# Mutating an antibody Fv against elongation factor P

The target is elongation factor P from asterids, possibly a single domain of it: MEPDTYSQLEVPRHLFGESLVYLQDDMKVTVQLYDERPMSVSIPNRVTCTVAEAAQALKGSGPTPYKKVLLDNGLTVQVPAHIFAGDKIIVSTSDNSYVGRA

The starting Fv, with its heavy and light chains each numbered sequentially: VH: EVQLQESGPGLVQPSQSLSITCTVSGFSPSIGFLHWVRQSPGKGLEWLGVIIPLSIKSYNAAFISRLSISKDNSKSQVFFKMNSLQTNDTAIYFCVRRLGPYVPFKYWGQGTLVTVSA VL: DVLMTQTPLSLPVSLGDQASISCRSSQTLLDSDGDNYLEWYLQKPGQSPKLLIYKASNLKSGVPDRFSGSGSGTDFTLKISRVEAADLGVYYCFQDNDISPTFGGGTKLEIK

Folding the sequences together gives this model.
């Protein structure tokens, strides 16, 4: 028996706003209710994401400690140059920033 | 490599239910945005619905009364069920992946033809 | 729902011709970030749709530069400067306002 079959709360996806990109199954989310209806949601401040594509080095650029990469959830973040496709990283969900390797 | 493959019944009689399974590989449905789109001669492409992580779902309003999308992460499968089929539901049905909410549809299944005929 | 209206529905051409396809939306697709969230897809016979253009004017990697997209707000155009046999098929515009994604009705590009 699935553990949440009869107690599931239907949460409209628009309540997540920009946080929608971070969602993962089994993630703990906080839902504020009014009259048993979802009114707002919040997600954890830090989420582990996987890098899908790493940016190539830019021609003519000087030394740059950070580069843009695409995560497998569609988000683009700046990361240190040693981060490559397939790497797992920790992202701050409040400002969409790289925190560290996972 | 990301791959999606639909498996459906081919022929369905009017008033019956349609069930299609999308088997995915190269990613987990636990993080994927999995959409259903159909193509019919009369209406071209129509967006039908999506399932995203936490099993949150959105459906095209014209289909919400008869459409259900679900998934099983352990089998890497997404399920499409539509009740009360009529002949104008004859279409090619696609499962489609977007990387996230604001990026284009990148990965399409090959589609499965469903014919609704008495 | 955002209504997406494409014209023409059928566009017969000779190889080498310029082609132009229009898409109009019932609501603005211009976001507060200054980008127009409109996509163009090509579906060739027997194939799944493939992305050509995103954000109205950006070509997907690998799409030939004879394709171009333009427009803003509610009025958008896809142009092909010299049609090749590989360009034949049905073109769809698409928007996703994160509430009710919709496709245009399609434009069939075909040989005269």
């Amino acid at each position: 028996m699935e553990p949440d079959t009869y107690s599931q709360l239907e949460v409209p996806r628009h309540l997540f706003g920009e946080s929608l990109v971070y969602l993962q199954d089994d993630m703990k989310v906080t839902v504020q209710l009014y009259d048993e209806r979802p009114m707002s949601v919040s997600i954890p401040n830090r989420v582990t994401c996987t890098v899908a594509e790493a940016a190539q080095a830019l021609k003519g650029s000087g030394p740059t400690p950070y580069k843009k990469v695409l995560l497998d959830n569609g988000l683009t973040v700046q990361v240190p140059a040693h981060i490559f496709a397939g790497d797992k990283i920790i992202v701050s969900t409040s400002d969409n920033s790289y925190v560290g390797r996972a | 490599e990301v791959q999606l493959q639909e498996s459906g019944p081919g022929l369905v009689q009017p008033s019956q239910s349609l069930s299609i399974t999308c088997t995915v590989s190269g990613f987990s449905p636990s993080i994927g945005f999995l959409h259903w789109v159909r193509q019919s001669p009369g209406k071209g492409l129509e967006w039908l619905g999506v399932i995203i992580p936490l099993s949150i779902k959105s459906y095209n309003a014209a289909f919400i009364s008869r459409l259900s999308i679900s998934k099983d992460n352990s089998k890497s499968q997404v399920f499409f069920k539509m009740n009360s089929l009529q002949t104008n539901d004859t279409a090619i049905y696609f499962c489609v992946r977007r990387l996230g909410p604001y990026v284009p549809f990148k990965y399409w299944g090959q589609g499965t033809l469903v014919t609704v005929s008495a | 729902d955002v209504l997406m209206t494409q014209t023409p529905l059928s566009l017969p051409v000779s190889l080498g011709d310029q082609a132009s396809i229009s898409c109009r939306s019932s609501q603005t697709l211009l976001d507060s970030d200054g980008d127009n969230y409109l996509e163009w897809y090509l579906q060739k016979p027997g194939q799944s749709p493939k992305l050509l253009i995103y954000k109205a004017s950006n070509l997907k990697s690998g799409v030939p530069d004879r394709f171009s997209g333009s427009g803003s707000g509610t009025d958008f155009t896809l142009k092909i400067s010299r049609v090749e046999a590989a360009d034949l098929g049905v073109y769809y515009c698409f928007q996703d306002n994160d509430i009710s994604p919709t496709f245009g009705g399609g434009t069939k590009l075909e040989i005269k």

None of these antibodies was made or assayed, so every structure and binding effect is a computed prediction.

Variant 1. Heavy S58G removes the side chain of a CDR-H2 serine that only grazes target R13. Predicted binding is essentially unchanged, and the starting design remains the current lead. The glycine also grazes target R13, while heavy I52 loses its contact with target L20. The serine hydroxyl apparently contributes little.

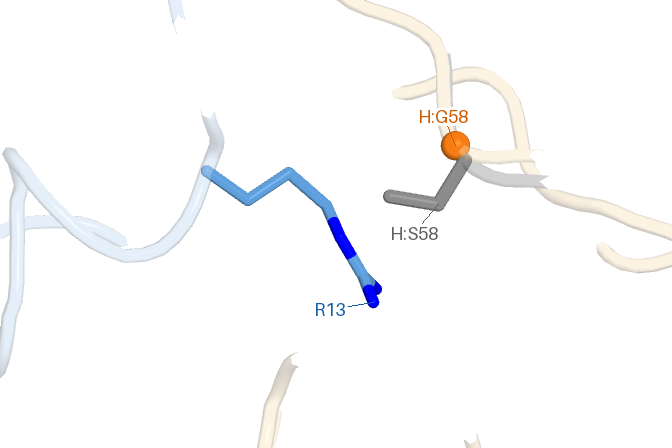
Heavy S58G beside target R13, with the old side chain in gray, the new residue in orange and the target in blue. Throughout, dashed lines are the polar contacts of just the one model drawn; the text follows the consensus of the predictions, so the two can differ.

Variant 2. Heavy P53S replaces a CDR-H2 proline that rests against target L23 and Q24. The variant underperforms in silico by a wide margin and is dropped. No reliable bound arrangement emerges, so there are no new contacts to read. Proline both offers a nonpolar ring and restricts the backbone, and a flexible, polar serine may fail in either role.

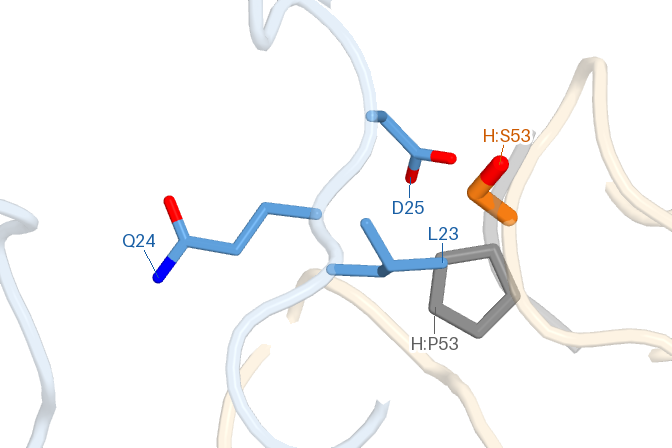
Heavy P53S with target L23, Q24 and D25.

Variant 3. Heavy F33L puts leucine in place of a CDR-H1 phenylalanine that lies against target L20. Predicted affinity holds about level, and the mutation is not kept. The leucine only just reaches target L20, but heavy V50 now meets target R13, and light D98 and I99 meet target H14. These gains may offset the looser fit of the smaller side chain.

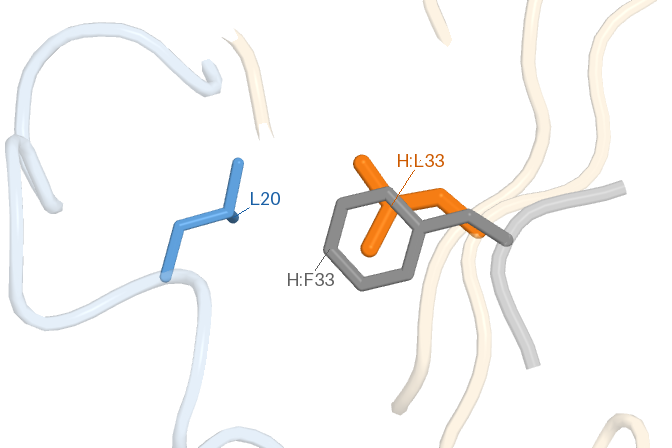
Heavy F33L next to target L20.

Variant 4. Heavy L34I/S58E changes a CDR-H1 leucine with no consistent target contact, along with the serine at the edge of target R13. The pair performs much like the current lead in silico and is set aside. Heavy I34 makes no lasting contact either, while heavy E58 lies against target R13 and forms a salt bridge with it. Light D98, however, loses its backbone hydrogen bond to that arginine, so one interaction may have been traded for another.

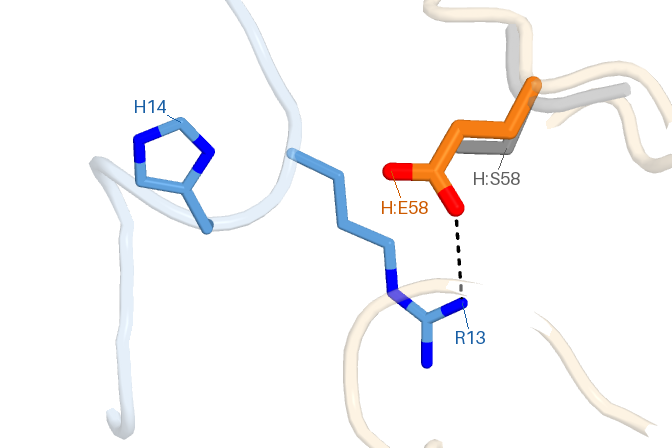
Heavy S58E with target R13 and H14.

Variant 5. Heavy P53H puts histidine where proline contacts target L23 and Q24. Predicted binding is weaker, so the proline stays. The complex cannot be modelled with confidence. Histidine has a ring, but it is larger and more polar than proline's and does not constrain the backbone, which probably makes it a poor substitute.

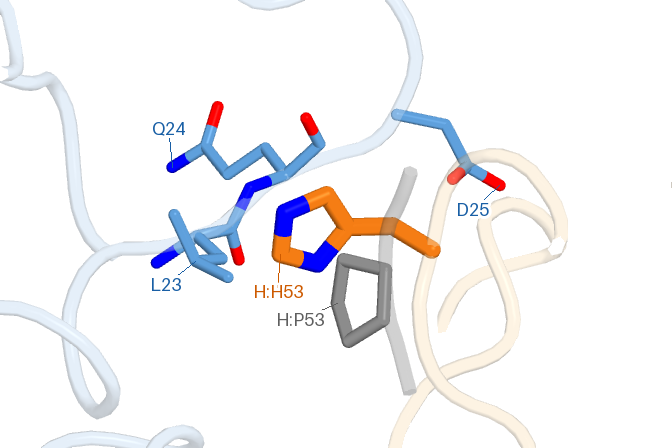
Heavy P53H, laid onto the current lead's pose, with target L23, Q24 and D25.

Variant 6. Heavy I31V trims one carbon from a CDR-H1 isoleucine that sits against target Q24 and D72. Predicted affinity scarcely moves, and the current lead stands. Valine keeps only a faint touch on both residues, which suggests that close packing at this spot is a minor part of the interface.

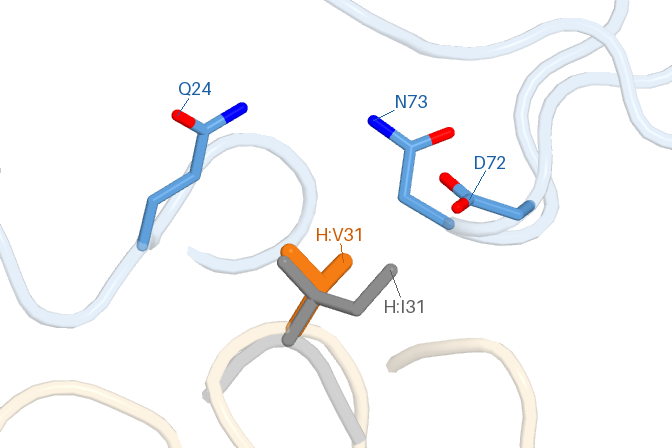
Heavy I31V near target Q24, D72 and N73.

Variant 7. Heavy I52M/P101F alters two residues on one hydrophobic patch: I52 in CDR-H2 contacts target L20, and P101 in CDR-H3 contacts target L20 and V21. This variant is expected to be a weaker binder and is discarded. Its placement on the target is uncertain. A longer methionine or a bulky phenylalanine could crowd the patch, and losing proline could loosen CDR-H3, but neither mutation can be blamed individually.

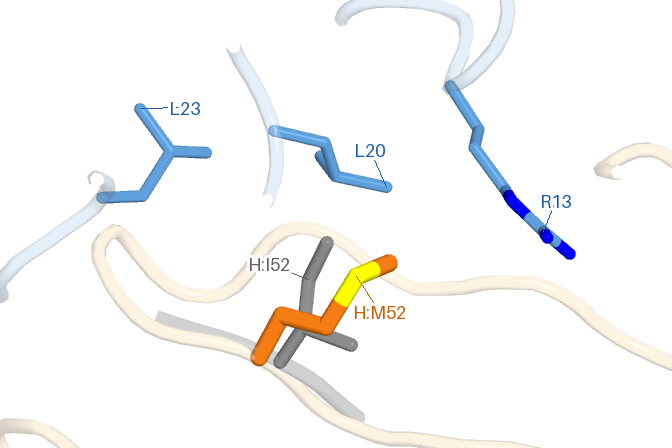
Heavy I52M with target R13, L20 and L23.

Variant 8. Heavy S58D places a short acidic side chain where serine skims target R13. Predicted affinity increases, and this variant becomes the current lead. The aspartate forms a salt bridge with target R13, and heavy I52 gains packing against the same arginine. Glutamate also made a salt bridge in variant 4, alongside heavy L34I, without a net benefit, so charge alone seems insufficient. The shorter aspartate may hold the arginine in a position that better suits the surrounding antibody residues.

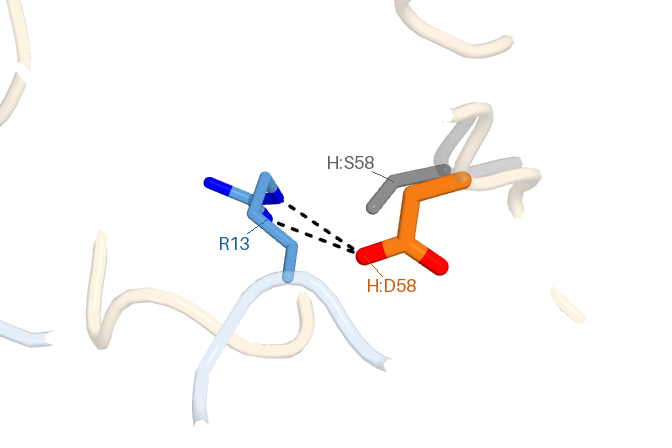
Heavy S58D beside target R13.

Variant 9. Heavy L99I moves the branch point of a CDR-H3 side chain that lies on target G74. The result in silico is about even, so leucine is retained. Isoleucine touches both target N73 and G74. Either shape seems acceptable here, and reaching an additional residue need not improve a design.

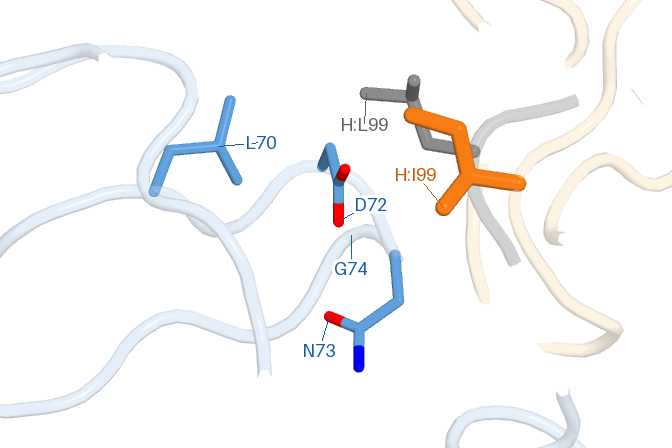
Heavy L99I with target L70, D72, N73 and G74.

Variant 10. Light D98N neutralizes a CDR-L3 aspartate that holds target R13 through a salt bridge and a backbone hydrogen bond. Predicted binding stays about the same, and the mutation is not carried forward. Asparagine preserves the backbone bond and replaces the salt bridge with a hydrogen bond, while heavy L54 loses a contact with target Y6. With heavy D58 already paired to the arginine, a neutral polar partner on the light chain may be enough.

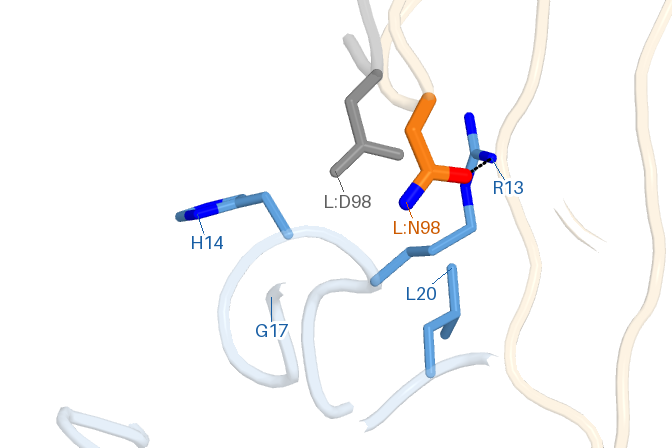
Light D98N with target R13, H14, G17 and L20.

Variant 11. Heavy P29L exchanges a CDR-H1 proline, in marginal contact with target D25, for leucine. The variant outperforms the current lead in silico and takes its place. Leucine's contact with target D25 is just as marginal, so the contacts do not explain the gain. One possibility is that releasing proline's backbone constraint lets the loop settle more comfortably.

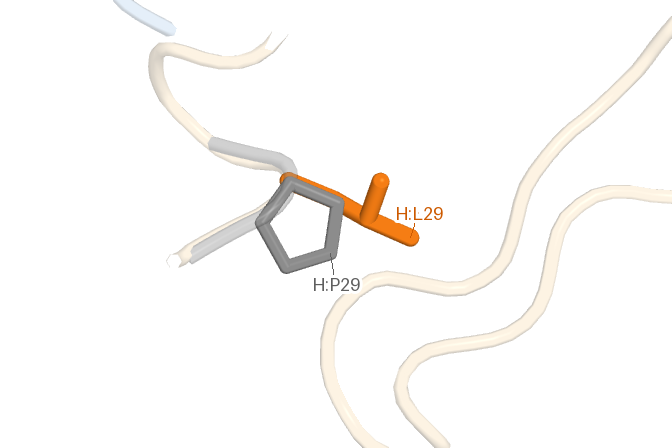
Heavy P29L, with no target residue close enough to be drawn.

Variant 12. Heavy Y102R/light D31Y changes one residue in CDR-H3 and one in CDR-L1, neither of which engages the target consistently. Predicted binding is stronger, and both mutations join the current lead. Heavy R102 forms a salt bridge with target E18, and light Y31 hydrogen bonds to that same loop glutamate. Supplying a positive charge and a hydrogen bond donor while removing a negative charge plausibly suits this acidic site, although the share of each mutation is unknown.

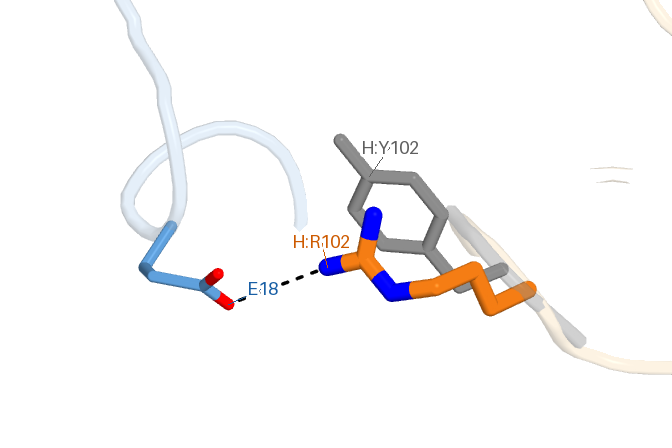
Heavy Y102R beside target E18.

Variant 13. Heavy R102Y/light I99Y restores tyrosine in place of the arginine paired with target E18, and enlarges a CDR-L3 isoleucine that contacts target H14 and makes a backbone hydrogen bond to target R13. Predicted affinity decreases, and neither mutation is kept. Heavy Y102 has no stable target contact, whereas light Y99 retains the isoleucine's interactions and adds packing against target R13. The lost salt bridge is the likeliest cause, though a cost from the light chain tyrosine cannot be excluded.

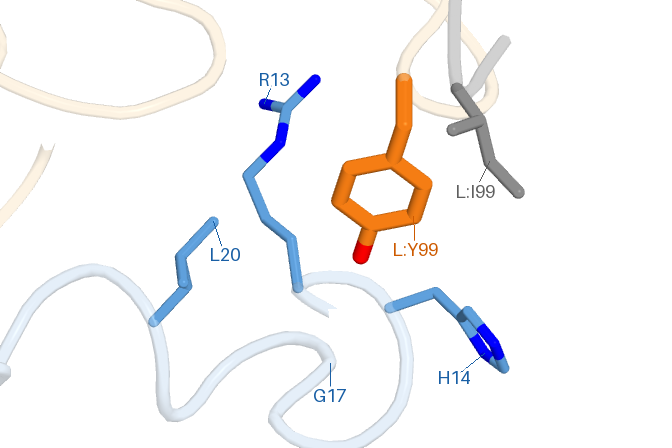
Light I99Y with target R13, H14, G17 and L20.

Variant 14. Heavy P53Y/light I99S replaces the proline, which in the current lead touches target L23, Q24 and D25, and the isoleucine that engages target R13 and H14. The variant is expected to be a much weaker binder and is rejected. It yields no trustworthy model of the complex. Earlier results make the loss of heavy P53 the main suspect, but a small serine at light position 99 could also give up useful packing.

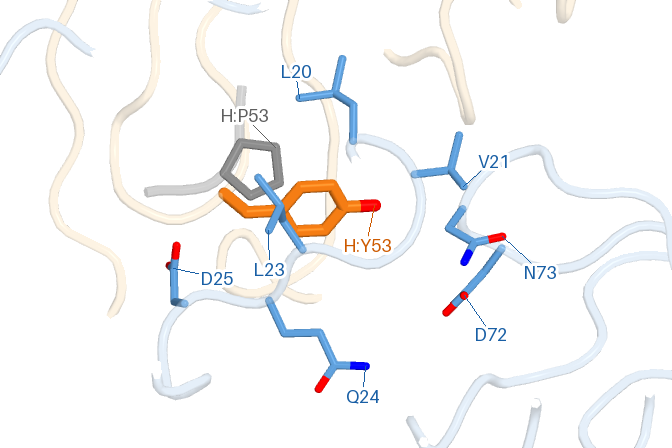
Heavy P53Y among target L20, V21, L23, Q24, D25, D72 and N73.

Variant 15. Heavy P53R introduces a long, positive side chain where proline meets target L23, Q24 and the acidic D25. Predicted affinity decreases sharply, leaving the current lead in place. No dependable binding geometry is found. Any attraction to target D25, which already pairs with heavy K71 in the starting design, presumably cannot repay the added bulk and lost rigidity.

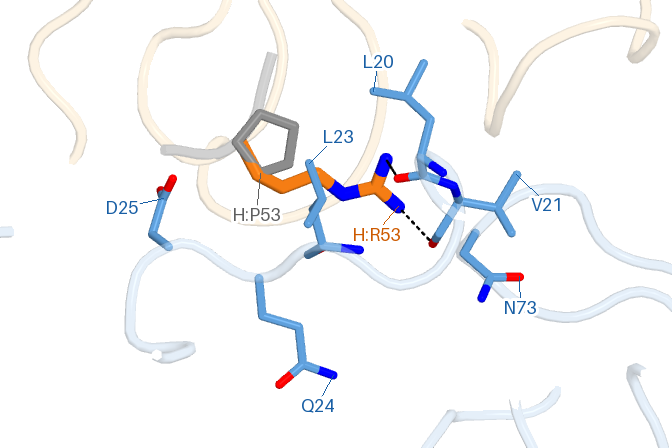
Heavy P53R among target L20, V21, L23, Q24, D25 and N73.

Variant 16. Heavy P53H repeats the mutation of variant 5 in the updated lead, where the proline lies against target L23, Q24 and D25. Predicted binding is far weaker, and the proline is again retained. As before, the antibody cannot be placed on the target with confidence. The improvements elsewhere apparently do not relieve the dependence on this residue.

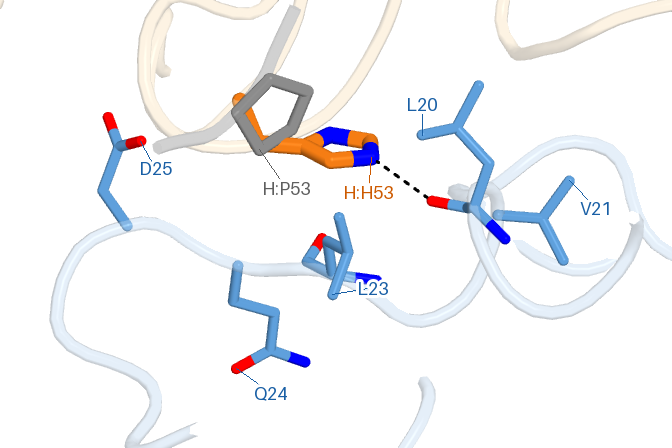
Heavy P53H among target L20, V21, L23, Q24 and D25.

Variant 17. Heavy G32N adds an amide side chain at a CDR-H1 glycine that has no regular contact with the target. This variant outperforms the current lead in silico and replaces it. The asparagine hydrogen bonds to the backbone of target D72. Elsewhere, heavy L54 picks up target L23 and light D98 regains a backbone hydrogen bond to target R13 that the previous lead lacks, while heavy P53 loses its contact with target D25. The new bond probably helps anchor CDR-H1 to this target loop, and replacing glycine may also reduce flexibility.

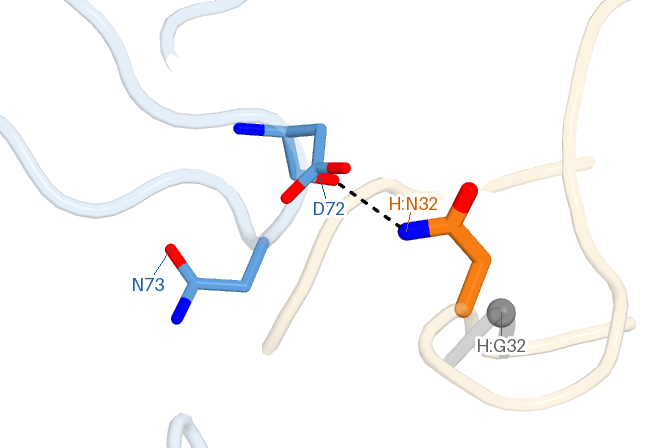
Heavy G32N with target D72 and N73.

The best design overall is variant 17, which carries heavy P29L/G32N/S58D/Y102R and light D31Y. Its predicted binding is far stronger than that of the starting design, and its interface is modelled with moderate confidence.

Its sequence is: VH: EVQLQESGPGLVQPSQSLSITCTVSGFSLSINFLHWVRQSPGKGLEWLGVIIPLSIKDYNAAFISRLSISKDNSKSQVFFKMNSLQTNDTAIYFCVRRLGPRVPFKYWGQGTLVTVSA VL: DVLMTQTPLSLPVSLGDQASISCRSSQTLLYSDGDNYLEWYLQKPGQSPKLLIYKASNLKSGVPDRFSGSGSGTDFTLKISRVEAADLGVYYCFQDNDISPTFGGGTKLEIK

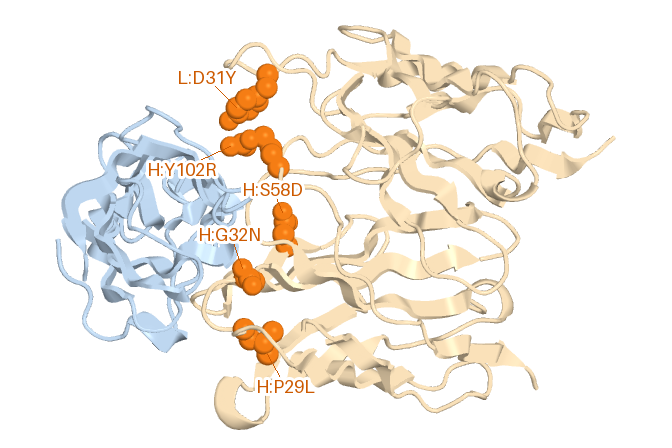
The whole final complex, with the target in pale blue, the antibody in pale orange and the side chains that differ from the start as orange spheres.

Against this target, the predictions favor a nonpolar center with well-matched polar contacts around it. Heavy F33, I52 and P101 cover target L20, with heavy P101 also reaching target V21. Heavy P53 and L54 lie along target L23 to D25, and heavy I56 meets target R13 and F16. Proline at heavy position 53 is the clearest requirement, since every variant that replaces it underperforms in silico. Modest hydrophobic substitutions at heavy positions 31, 33 and 99 are tolerated but bring no benefit.

Around that center, the predictions favor a specific partner for each charged or polar target group. Target R13 is best served by a short acid at heavy position 58, with either aspartate or asparagine at light position 98. Target E18 suits the combination of heavy R102 and light Y31. Target D25 is held by the backbone of heavy S30 and by heavy framework residues K71 and N73, and the backbone of target D72 takes a hydrogen bond from heavy N32. Leucine is preferred to proline at heavy position 29, for reasons the contacts leave open. The changes to avoid are replacing heavy P53, introducing heavy I52M/P101F together, and probably giving up the salt bridge to target E18.